The target was a DUF2493 domain-containing protein from Clostridia.

Target sequence: MKLLIVGSRSIKEYELEKHIPCEVTMIITGGADGIDALAEQIADKKRISKLVLQPQYELYGRGAPLKRNEKMVELCDMALIVWDGHSRGTEYTLRYAERLGKKVVLVTV

Starting minibinder sequence: QKIYKIAEEFFEKFFKKHPKINLKKFEKLQRKLLQRLSRLFDDDDDDFYDFMFFALDMEDVIKGPGELSRDDFYRVLRKLLQQ

Predicted starting complex, target first:
């Protein structure tokens, strides 16, 4: 199972492990600060394969991080989204995952 | 809002030549528009995120009939502006 882990850059500490199902074989994340950085650390700690997608600024300019998040949502089987309740980028990714009918675990902190 | 007027001008240029937009054309137009808007707005501008949500609403219309007409575009835009 491919698990997307994304969330607000403002969240520097969070216990992600308790939300990661045992059947996860790949963690997908965006390489940003905050939740993305924690997701990479957990993937490394648990020796789970990771896929880190970088924004394509040449194609999308300022929209590149959000367009990158769309691709991550498309690739995942399930999304774990950890949100500070107000960051617009995480809100966008949540709505996109819901529009595609992906299984979402939303944690608001 | 200024960003929606820019988007309207951009899409009207297309509609003058083509009655409807399919997904492939929409993605191309969005890419060009995002590049232009990136020169005009800061990273934290709420108007930029509002435009991104507006674009998702237009994609939802395209998913249905497969294309977005001028009337569909203005229907989505008017709903957004009335909120």
């Amino acid at each position: 199972m491919k698990l997307l882990i994304v969330g607000s850059r403002s969240i520097k500490e969070y216990e992600l492990e308790k939300h990661i199902p045992c059947e996860v074989t790949m963690i997908i994340t965006g390489g940003a600060d905050g939740i993305d950085a924690l997701a990479e650390q957990i993937a490394d700690k648990k020796r789970i394969s990771k896929l880190v997608l970088q924004p394509q600024y040449e194609l999308y300019g300022r929209g590149a991080p959000l367009k990158r998040n769309e691709k991550m949502v498309e690739l995942c089987d399930m999304a774990l989204i950890v949100w500070d309740g107000h960051s617009r980028g995480t809100e966008y990714t949540l709505r996109y995952a819901e529009r595609l009918g992906k299984k979402v675990v939303l944690v608001t902190v | 809002q200024k960003i929606y007027k820019i988007a309207e001008e951009f899409f009207e240029k297309f509609f003058k030549k083509h009655p409807k937009i399919n997904l492939k054309k929409f993605e191309k137009l969005q890419r060009k528009l995002l590049q232009r808007l990136s020169r005009l707005f800061d990273d934290d501008d709420d108007d930029f995120y509002d435009f991104m949500f507006f674009a998702l609403d237009m994609e939802d219309v395209i998913k249905g009939p497969g294309e977005l007409s001028r009337d569909d575009f203005y229907r989505v835009l008017r709903k957004l502006l009335q909120q």

All structures and binding effects described here were computed, and none were measured.

## Candidate 1: positions 31 and 56

Swapping binder Arg31 to Pro in helix 2 and Leu56 to His in helix 3 was expected to reduce affinity, so the starting design remained the baseline. Pro31 still lay against target Leu59 and Tyr60. His56 kept leucine's packing with target Tyr92, Tyr96 and Arg99 and added hydrogen bonds to Glu70 and Tyr92. These contacts did not explain the decline. Proline may have strained its helix, but neither swap was tested alone.

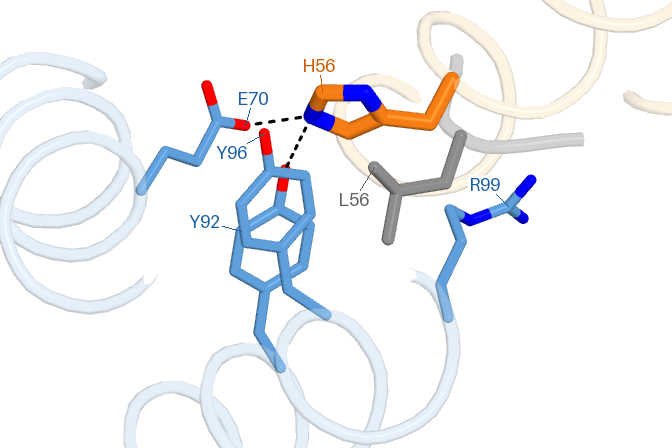
Leu56 to His, with the old side chain in gray, the new one in orange, and target Glu70, Tyr92, Tyr96 and Arg99 in blue. In every panel, a dashed line is a polar contact in that particular model; the text counts only contacts that most of the models share.

## Candidate 2: position 46

Asp46 to Glu, in binder helix 3, left predicted affinity about the same and was not kept. Both acids formed a salt bridge with target Arg88, whose flexible side chain presumably accommodated the extra length.

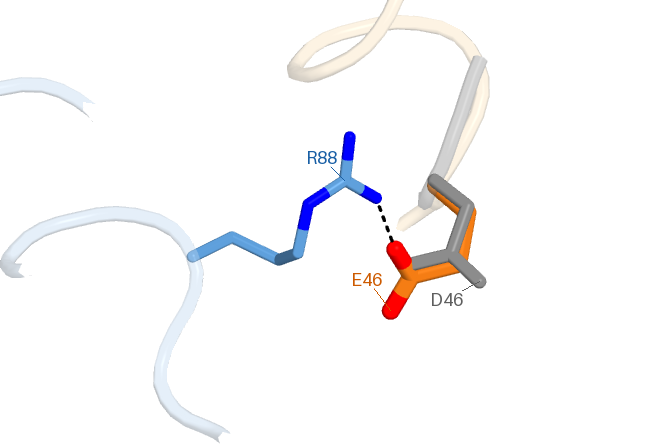
Asp46 to Glu beside target Arg88.

## Candidate 3: position 48

With Phe48 to Asn in helix 3, the binder was inferior by the score, and the baseline stood. Phenylalanine had rested against target Arg62 and Gly63, which asparagine hardly reached. A small polar side chain probably supplied too little nonpolar surface to cover this loop.

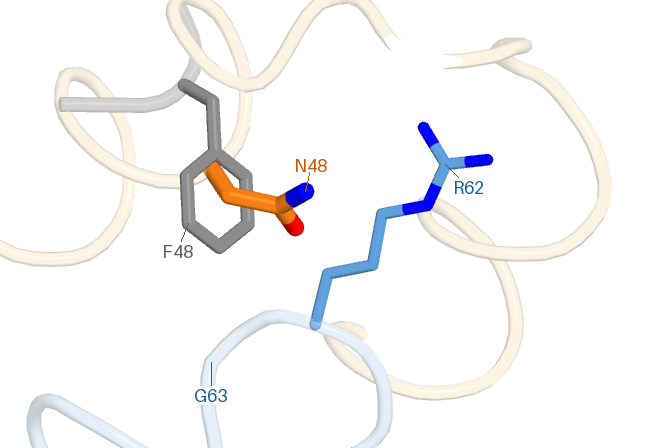
Phe48 to Asn near target Arg62 and Gly63.

## Candidate 4: positions 46, 52, 57 and 60

Binder helix 3 received Asp46 to Lys, Met52 to Ile, Asp57 to Glu and Asp60 to Glu. The set was expected to reduce affinity sharply and was discarded. In the baseline, Asp46 and Asp60 had paired with target Arg88 and Arg99, Met52 had packed against target Leu66 and Tyr92, and Asp57 had lacked a steady partner. The candidate could not be placed reliably on the target. Repulsion between Lys46 and target Arg88 was one possible cause among several.

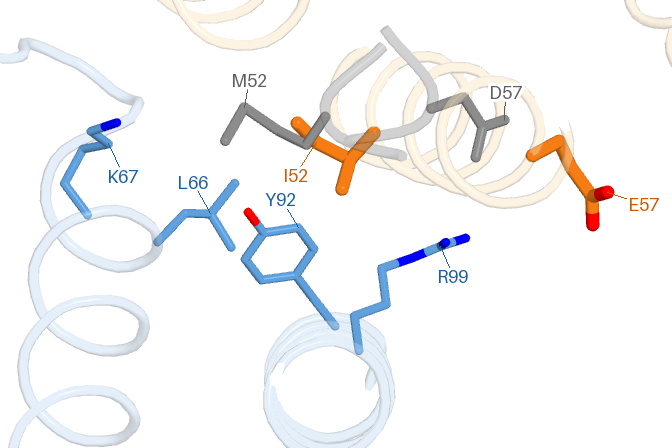
Met52 to Ile and Asp57 to Glu, with target Leu66, Lys67, Tyr92 and Arg99.

## Candidate 5: positions 56 and 63

Leu56 to Asp and Lys63 to Val, both in binder helix 3, gave a candidate far inferior by the score, and neither was kept. Leu56 had sat against target Tyr92, Tyr96 and Arg99, while Lys63 had only grazed target Arg99 and Leu100. No dependable binding arrangement emerged, so the new contacts were unknown and the loss could not be assigned to either swap.

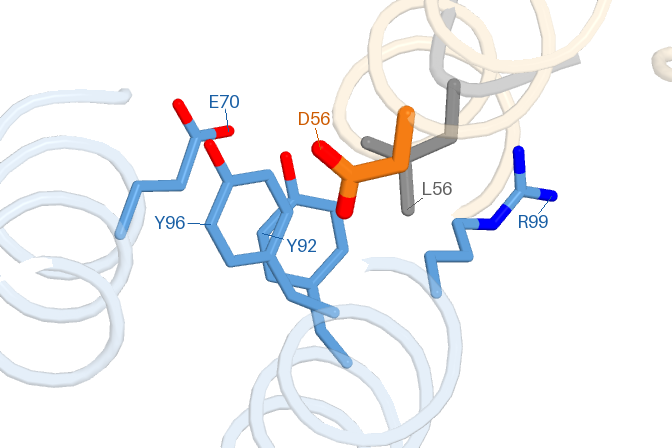
Leu56 to Asp, overlaid on the baseline's pose, with target Glu70, Tyr92, Tyr96 and Arg99.

## Candidate 6: positions 59 and 60

Together, Glu59 to Lys and Asp60 to His in binder helix 3 were expected to enhance affinity, and both entered the baseline. Glu59 had merely brushed target Lys67. Lys59 formed a salt bridge with target Glu70 and a hydrogen bond with Tyr96, although it sat near the like charge of Lys67. His60 packed against target Arg99 in place of the old salt bridge, and binder Lys63 gained a hydrogen bond to that arginine's backbone. The new interactions apparently outweighed the electrostatic costs, though each swap's share was unknown.

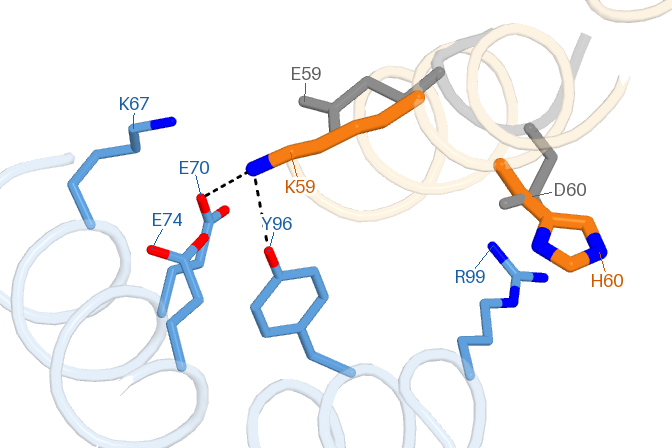
Glu59 to Lys and Asp60 to His, with target Lys67, Glu70, Glu74, Tyr96 and Arg99.

## Candidate 7: position 48

Phe48 to Ile in binder helix 3 was superior by the score and was carried forward. Isoleucine stayed against target Arg62 but gave up the ring's contact with Gly63, so added contacts were not the explanation. Taken with the asparagine result, this suggested that the site preferred a nonpolar side chain, with a compact one fitting better than a ring.

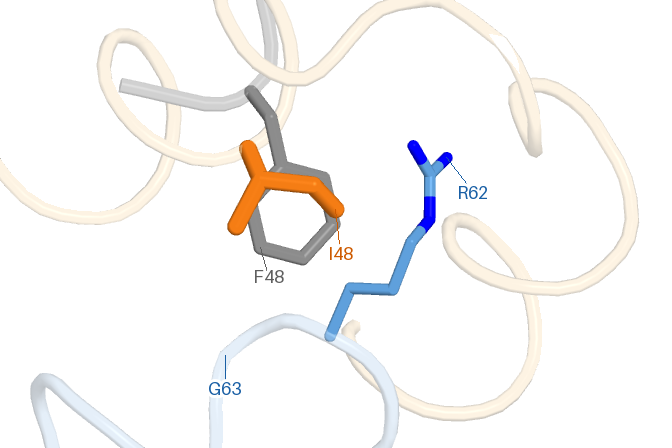
Phe48 to Ile near target Arg62 and Gly63.

## Candidate 8: positions 31, 34, 41 and 49

This binder combined Arg31 to Phe and Leu34 to Phe in helix 2, Phe41 to Trp in the following loop, and Tyr49 to Val in helix 3. It was inferior by the score and was set aside.

Phe31 kept target Tyr60 but lost Leu59, whereas Phe34 added target Gly63 to its contacts with Tyr60 and Lys67. Trp41 preserved a backbone hydrogen bond to target Arg62, and the shorter Val49 reached target Arg88 but no longer Leu66. Binder Glu27 also lost its salt bridge to target Lys67, and binder Gln35 lost contacts with target Glu58 and Leu59. The larger rings may have shifted helix 2, but no swap was isolated.

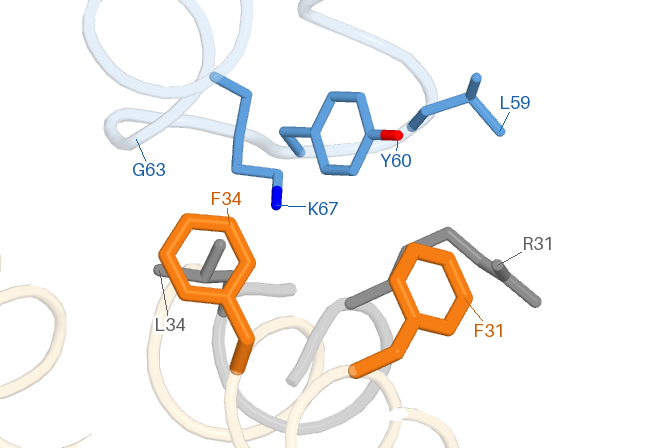
Leu34 to Phe and Arg31 to Phe, with target Leu59, Tyr60, Gly63 and Lys67.

## Candidate 9: position 56

On its own, Leu56 to Tyr in binder helix 3 was expected to reduce affinity greatly, so leucine stayed. Tyrosine retained the packing with target Tyr92, Arg95 and Tyr96, reached Arg99, and hydrogen-bonded to the backbone of Arg95. However, salt bridges disappeared between binder Asp57 and target Arg99 and between binder Lys59 and target Glu70. The bulky ring probably made its own contacts at its neighbours' expense.

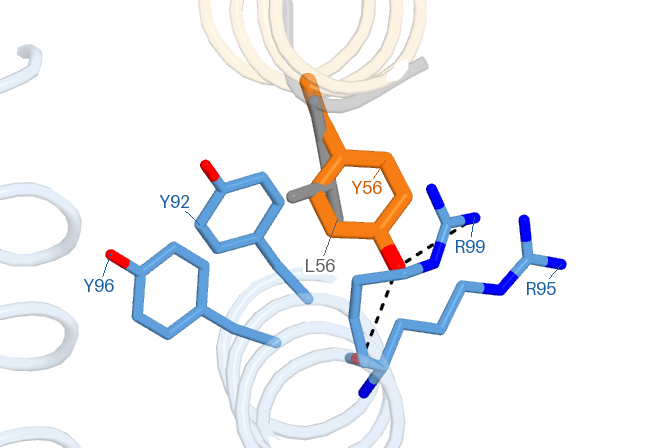
Leu56 to Tyr among target Tyr92, Arg95, Tyr96 and Arg99.

## Candidate 10: position 36

The score was essentially unmoved by Arg36 to Lys in binder helix 2, and the baseline was retained. Neither side chain made lasting contact with the target, and the positive charge was conserved, which likely explained the tolerance.

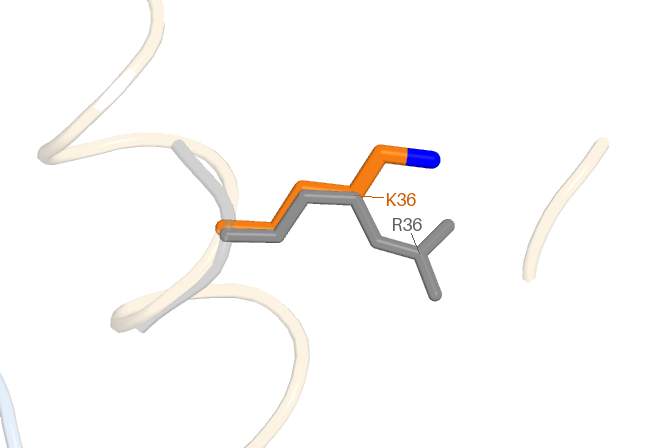
Arg36 to Lys, with no target residue near enough to be drawn.

## Candidate 11: position 43

Asp43 to Ser, in the loop between binder helices 2 and 3, made little difference to predicted affinity and was not adopted. Both residues only skimmed target Arg62, so removing the charge seemed to cost little. The backbone of binder Leu37 gained a hydrogen bond to that arginine without evident benefit.

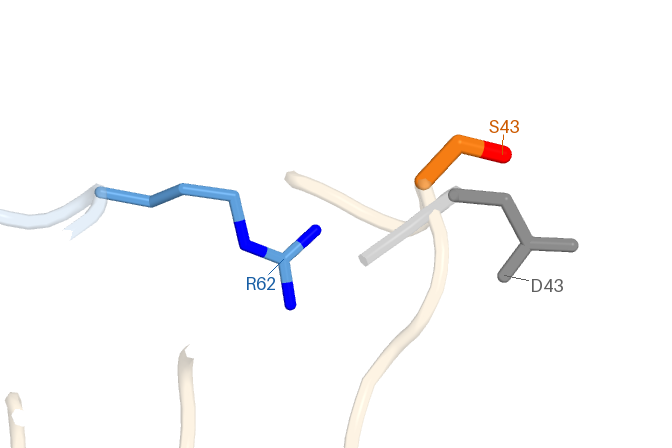
Asp43 to Ser beside target Arg62.

## Candidate 12: positions 44 and 49

Pairing Asp44 to Ser in the binder loop with Tyr49 to Phe in helix 3 gave a near tie by the score, leaving the baseline in place. Position 44 remained at the fringe of target Arg62. Phe49 kept the packing against target Leu66 and Arg88 and added Gly89, suggesting that the ring could serve there without its hydroxyl.

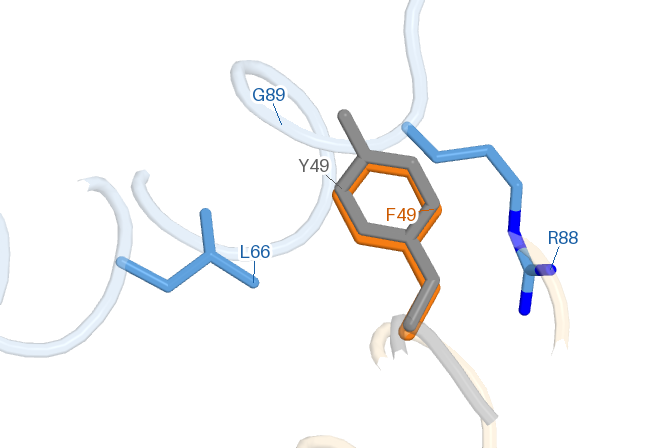
Tyr49 to Phe with target Leu66, Arg88 and Gly89.

## Candidate 13: positions 27, 49, 56 and 63

Glu27 to Asp in binder helix 2 came with Tyr49 to Gln, Leu56 to Lys and Lys63 to Tyr in helix 3. Far inferior by the score, the candidate was dropped. Glu27 had paired with target Lys67, Tyr49 and Leu56 had supplied packing, and Lys63 had lightly touched target Arg99. The new complex was too uncertain for its contacts to be read. Losing the ring at 49 and placing Lys56 near target Arg95 and Arg99 were plausible liabilities.

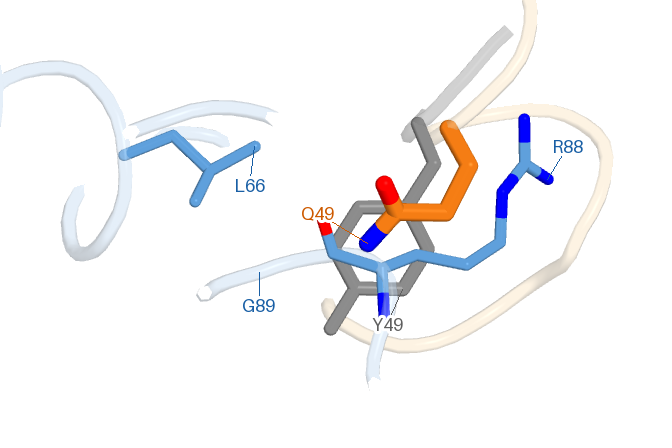
Tyr49 to Gln, overlaid on the baseline's pose, with target Leu66, Arg88 and Gly89.

## Candidate 14: positions 31, 38, 41 and 56

The binder swaps were Arg31 to Met and Ser38 to Asp in helix 2, Phe41 to Leu in the loop, and Leu56 to Ser in helix 3. Expected affinity held roughly steady, and none was kept.

Met31 preserved the packing with target Leu59 and Tyr60, and Leu41 the backbone hydrogen bond to target Arg62. Asp38 exchanged serine's packing and hydrogen bonding at the target's Gly61–Arg62 loop for a salt bridge with Arg62. Ser56 kept target Tyr92 and lost Arg95 and Tyr96, but hydrogen-bonded to Arg99. Polar gains may have offset the lost packing.

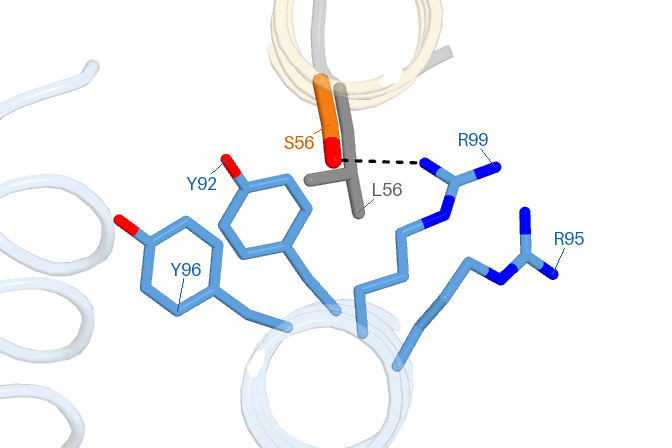
Leu56 to Ser among target Tyr92, Arg95, Tyr96 and Arg99.

## Candidate 15: positions 27, 30, 42 and 56

A binder carrying Glu27 to Met and Gln30 to Phe in helix 2, Asp42 to Tyr in the loop, and Leu56 to Met in helix 3 was inferior by the score and did not replace the baseline. Target Lys67 lost both its salt bridge from Glu27 and its hydrogen bond from Gln30. Met56 packed as leucine had, Tyr42 gained a backbone hydrogen bond to target Arg62, and binder Asp57 paired with target Arg95. Depriving Lys67 of both polar partners may have outweighed those gains.

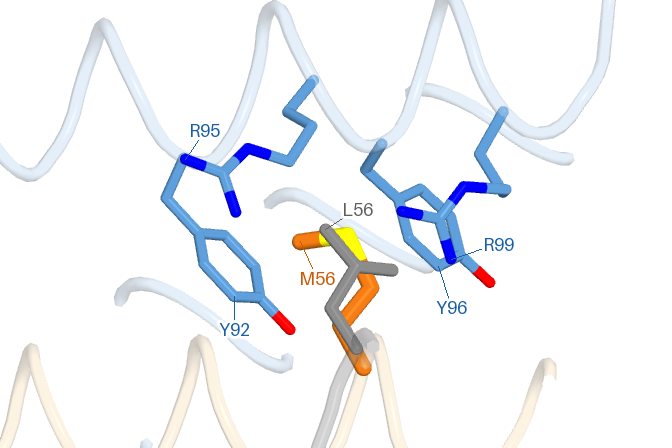
Leu56 to Met among target Tyr92, Arg95, Tyr96 and Arg99.

## Candidate 16: position 27

Glu27 to Phe in binder helix 2 was expected to leave affinity much as it was, and glutamate stayed. Phenylalanine scarcely met target Lys67, so that salt bridge vanished, but so did an unfavorable approach to the like charge of target Glu70. The effects may have cancelled. Binder Leu37 also gained a backbone hydrogen bond to target Arg62.

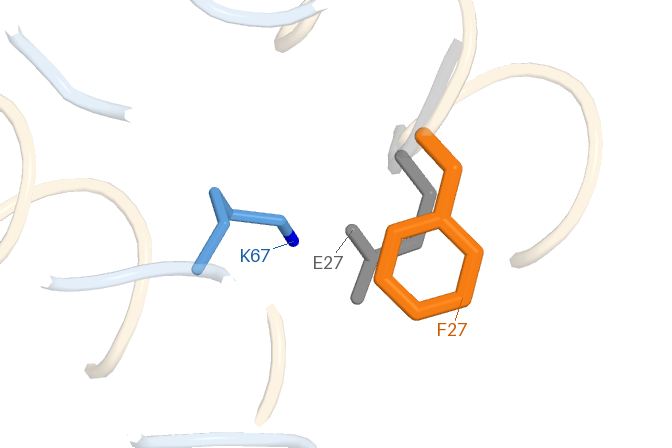
Glu27 to Phe beside target Lys67.

## Candidate 17: positions 30, 38, 43 and 56

Gln30 to Val and Ser38 to Asp in binder helix 2 joined Asp43 to Ser in the loop and Leu56 to Asp in helix 3. The combination was expected to enhance affinity and became the baseline.

Val30 gave up the hydrogen bond to target Lys67. Asp38 added a salt bridge with target Arg62, which also gained hydrogen bonds with binder Ser43 and the backbone of binder Leu37. Asp56 stayed against target Tyr92 and traded leucine's other packing for salt bridges with target Arg95 and Arg99. Binder Asp57 and the backbone of binder Phe53 also engaged Arg95. Meanwhile, binder Phe41 and Asp45 released target Arg62, and binder Gln35 lost its hydrogen bond to target Glu58.

Matching acids to arginines plausibly helped, but no single swap earned the credit. Ser43 alone had been neutral, and Asp56 had accompanied a large loss in candidate 5, so its effect probably depended on the surrounding residues.

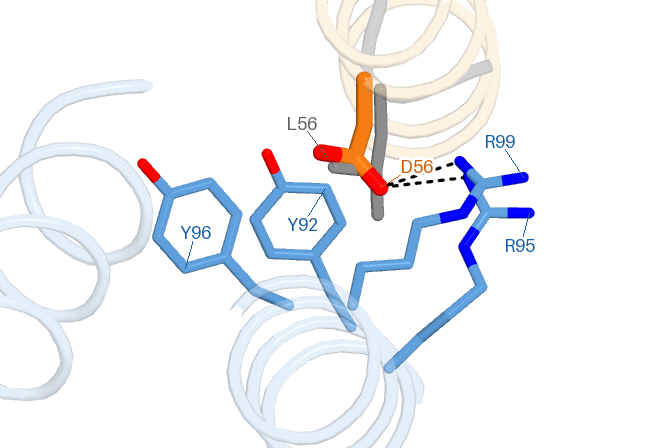
Leu56 to Asp among target Tyr92, Arg95, Tyr96 and Arg99.

## The resulting design

Candidate 17 was the best overall, far superior to the start by the score and with a confidently predicted interface. It carried Gln30 to Val, Ser38 to Asp, Asp43 to Ser, Phe48 to Ile, Leu56 to Asp, Glu59 to Lys and Asp60 to His.

Final sequence: QKIYKIAEEFFEKFFKKHPKINLKKFEKLVRKLLQRLDRLFDSDDDDIYDFMFFADDMKHVIKGPGELSRDDFYRVLRKLLQQ

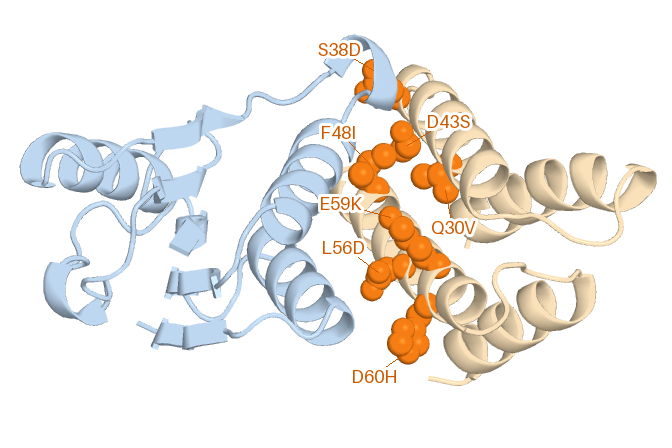
The whole final complex, with the target in pale blue, the binder in pale orange, and side chains that differ from the start as orange spheres.

## What the predictions favored

The predictions favored a binder that met the target's arginines with acids: Asp38 for Arg62, Asp46 and Asp50 for Arg88, and Asp56 and Asp57 for Arg95 and Arg99. Glutamate served about equally at 46. Binder Lys59, introduced alongside His60, supplied the opposite charge for target Glu70.

Nonpolar packing accompanied these charges. Binder positions 31 and 34 covered target Tyr60, a compact hydrophobic residue at 48 suited target Arg62, and an aromatic ring at 49 spanned target Leu66 and Arg88. Binder Met52 and Phe53 lay against target Tyr92, though neither was varied alone.

The predictions argued most directly against asparagine at binder position 48 and tyrosine at 56. More tentatively, because the swaps came in groups, they disfavored proline in helix 2, lysine facing the target's arginines at 46 or 56, losing the ring at 49, and removing both polar partners of target Lys67.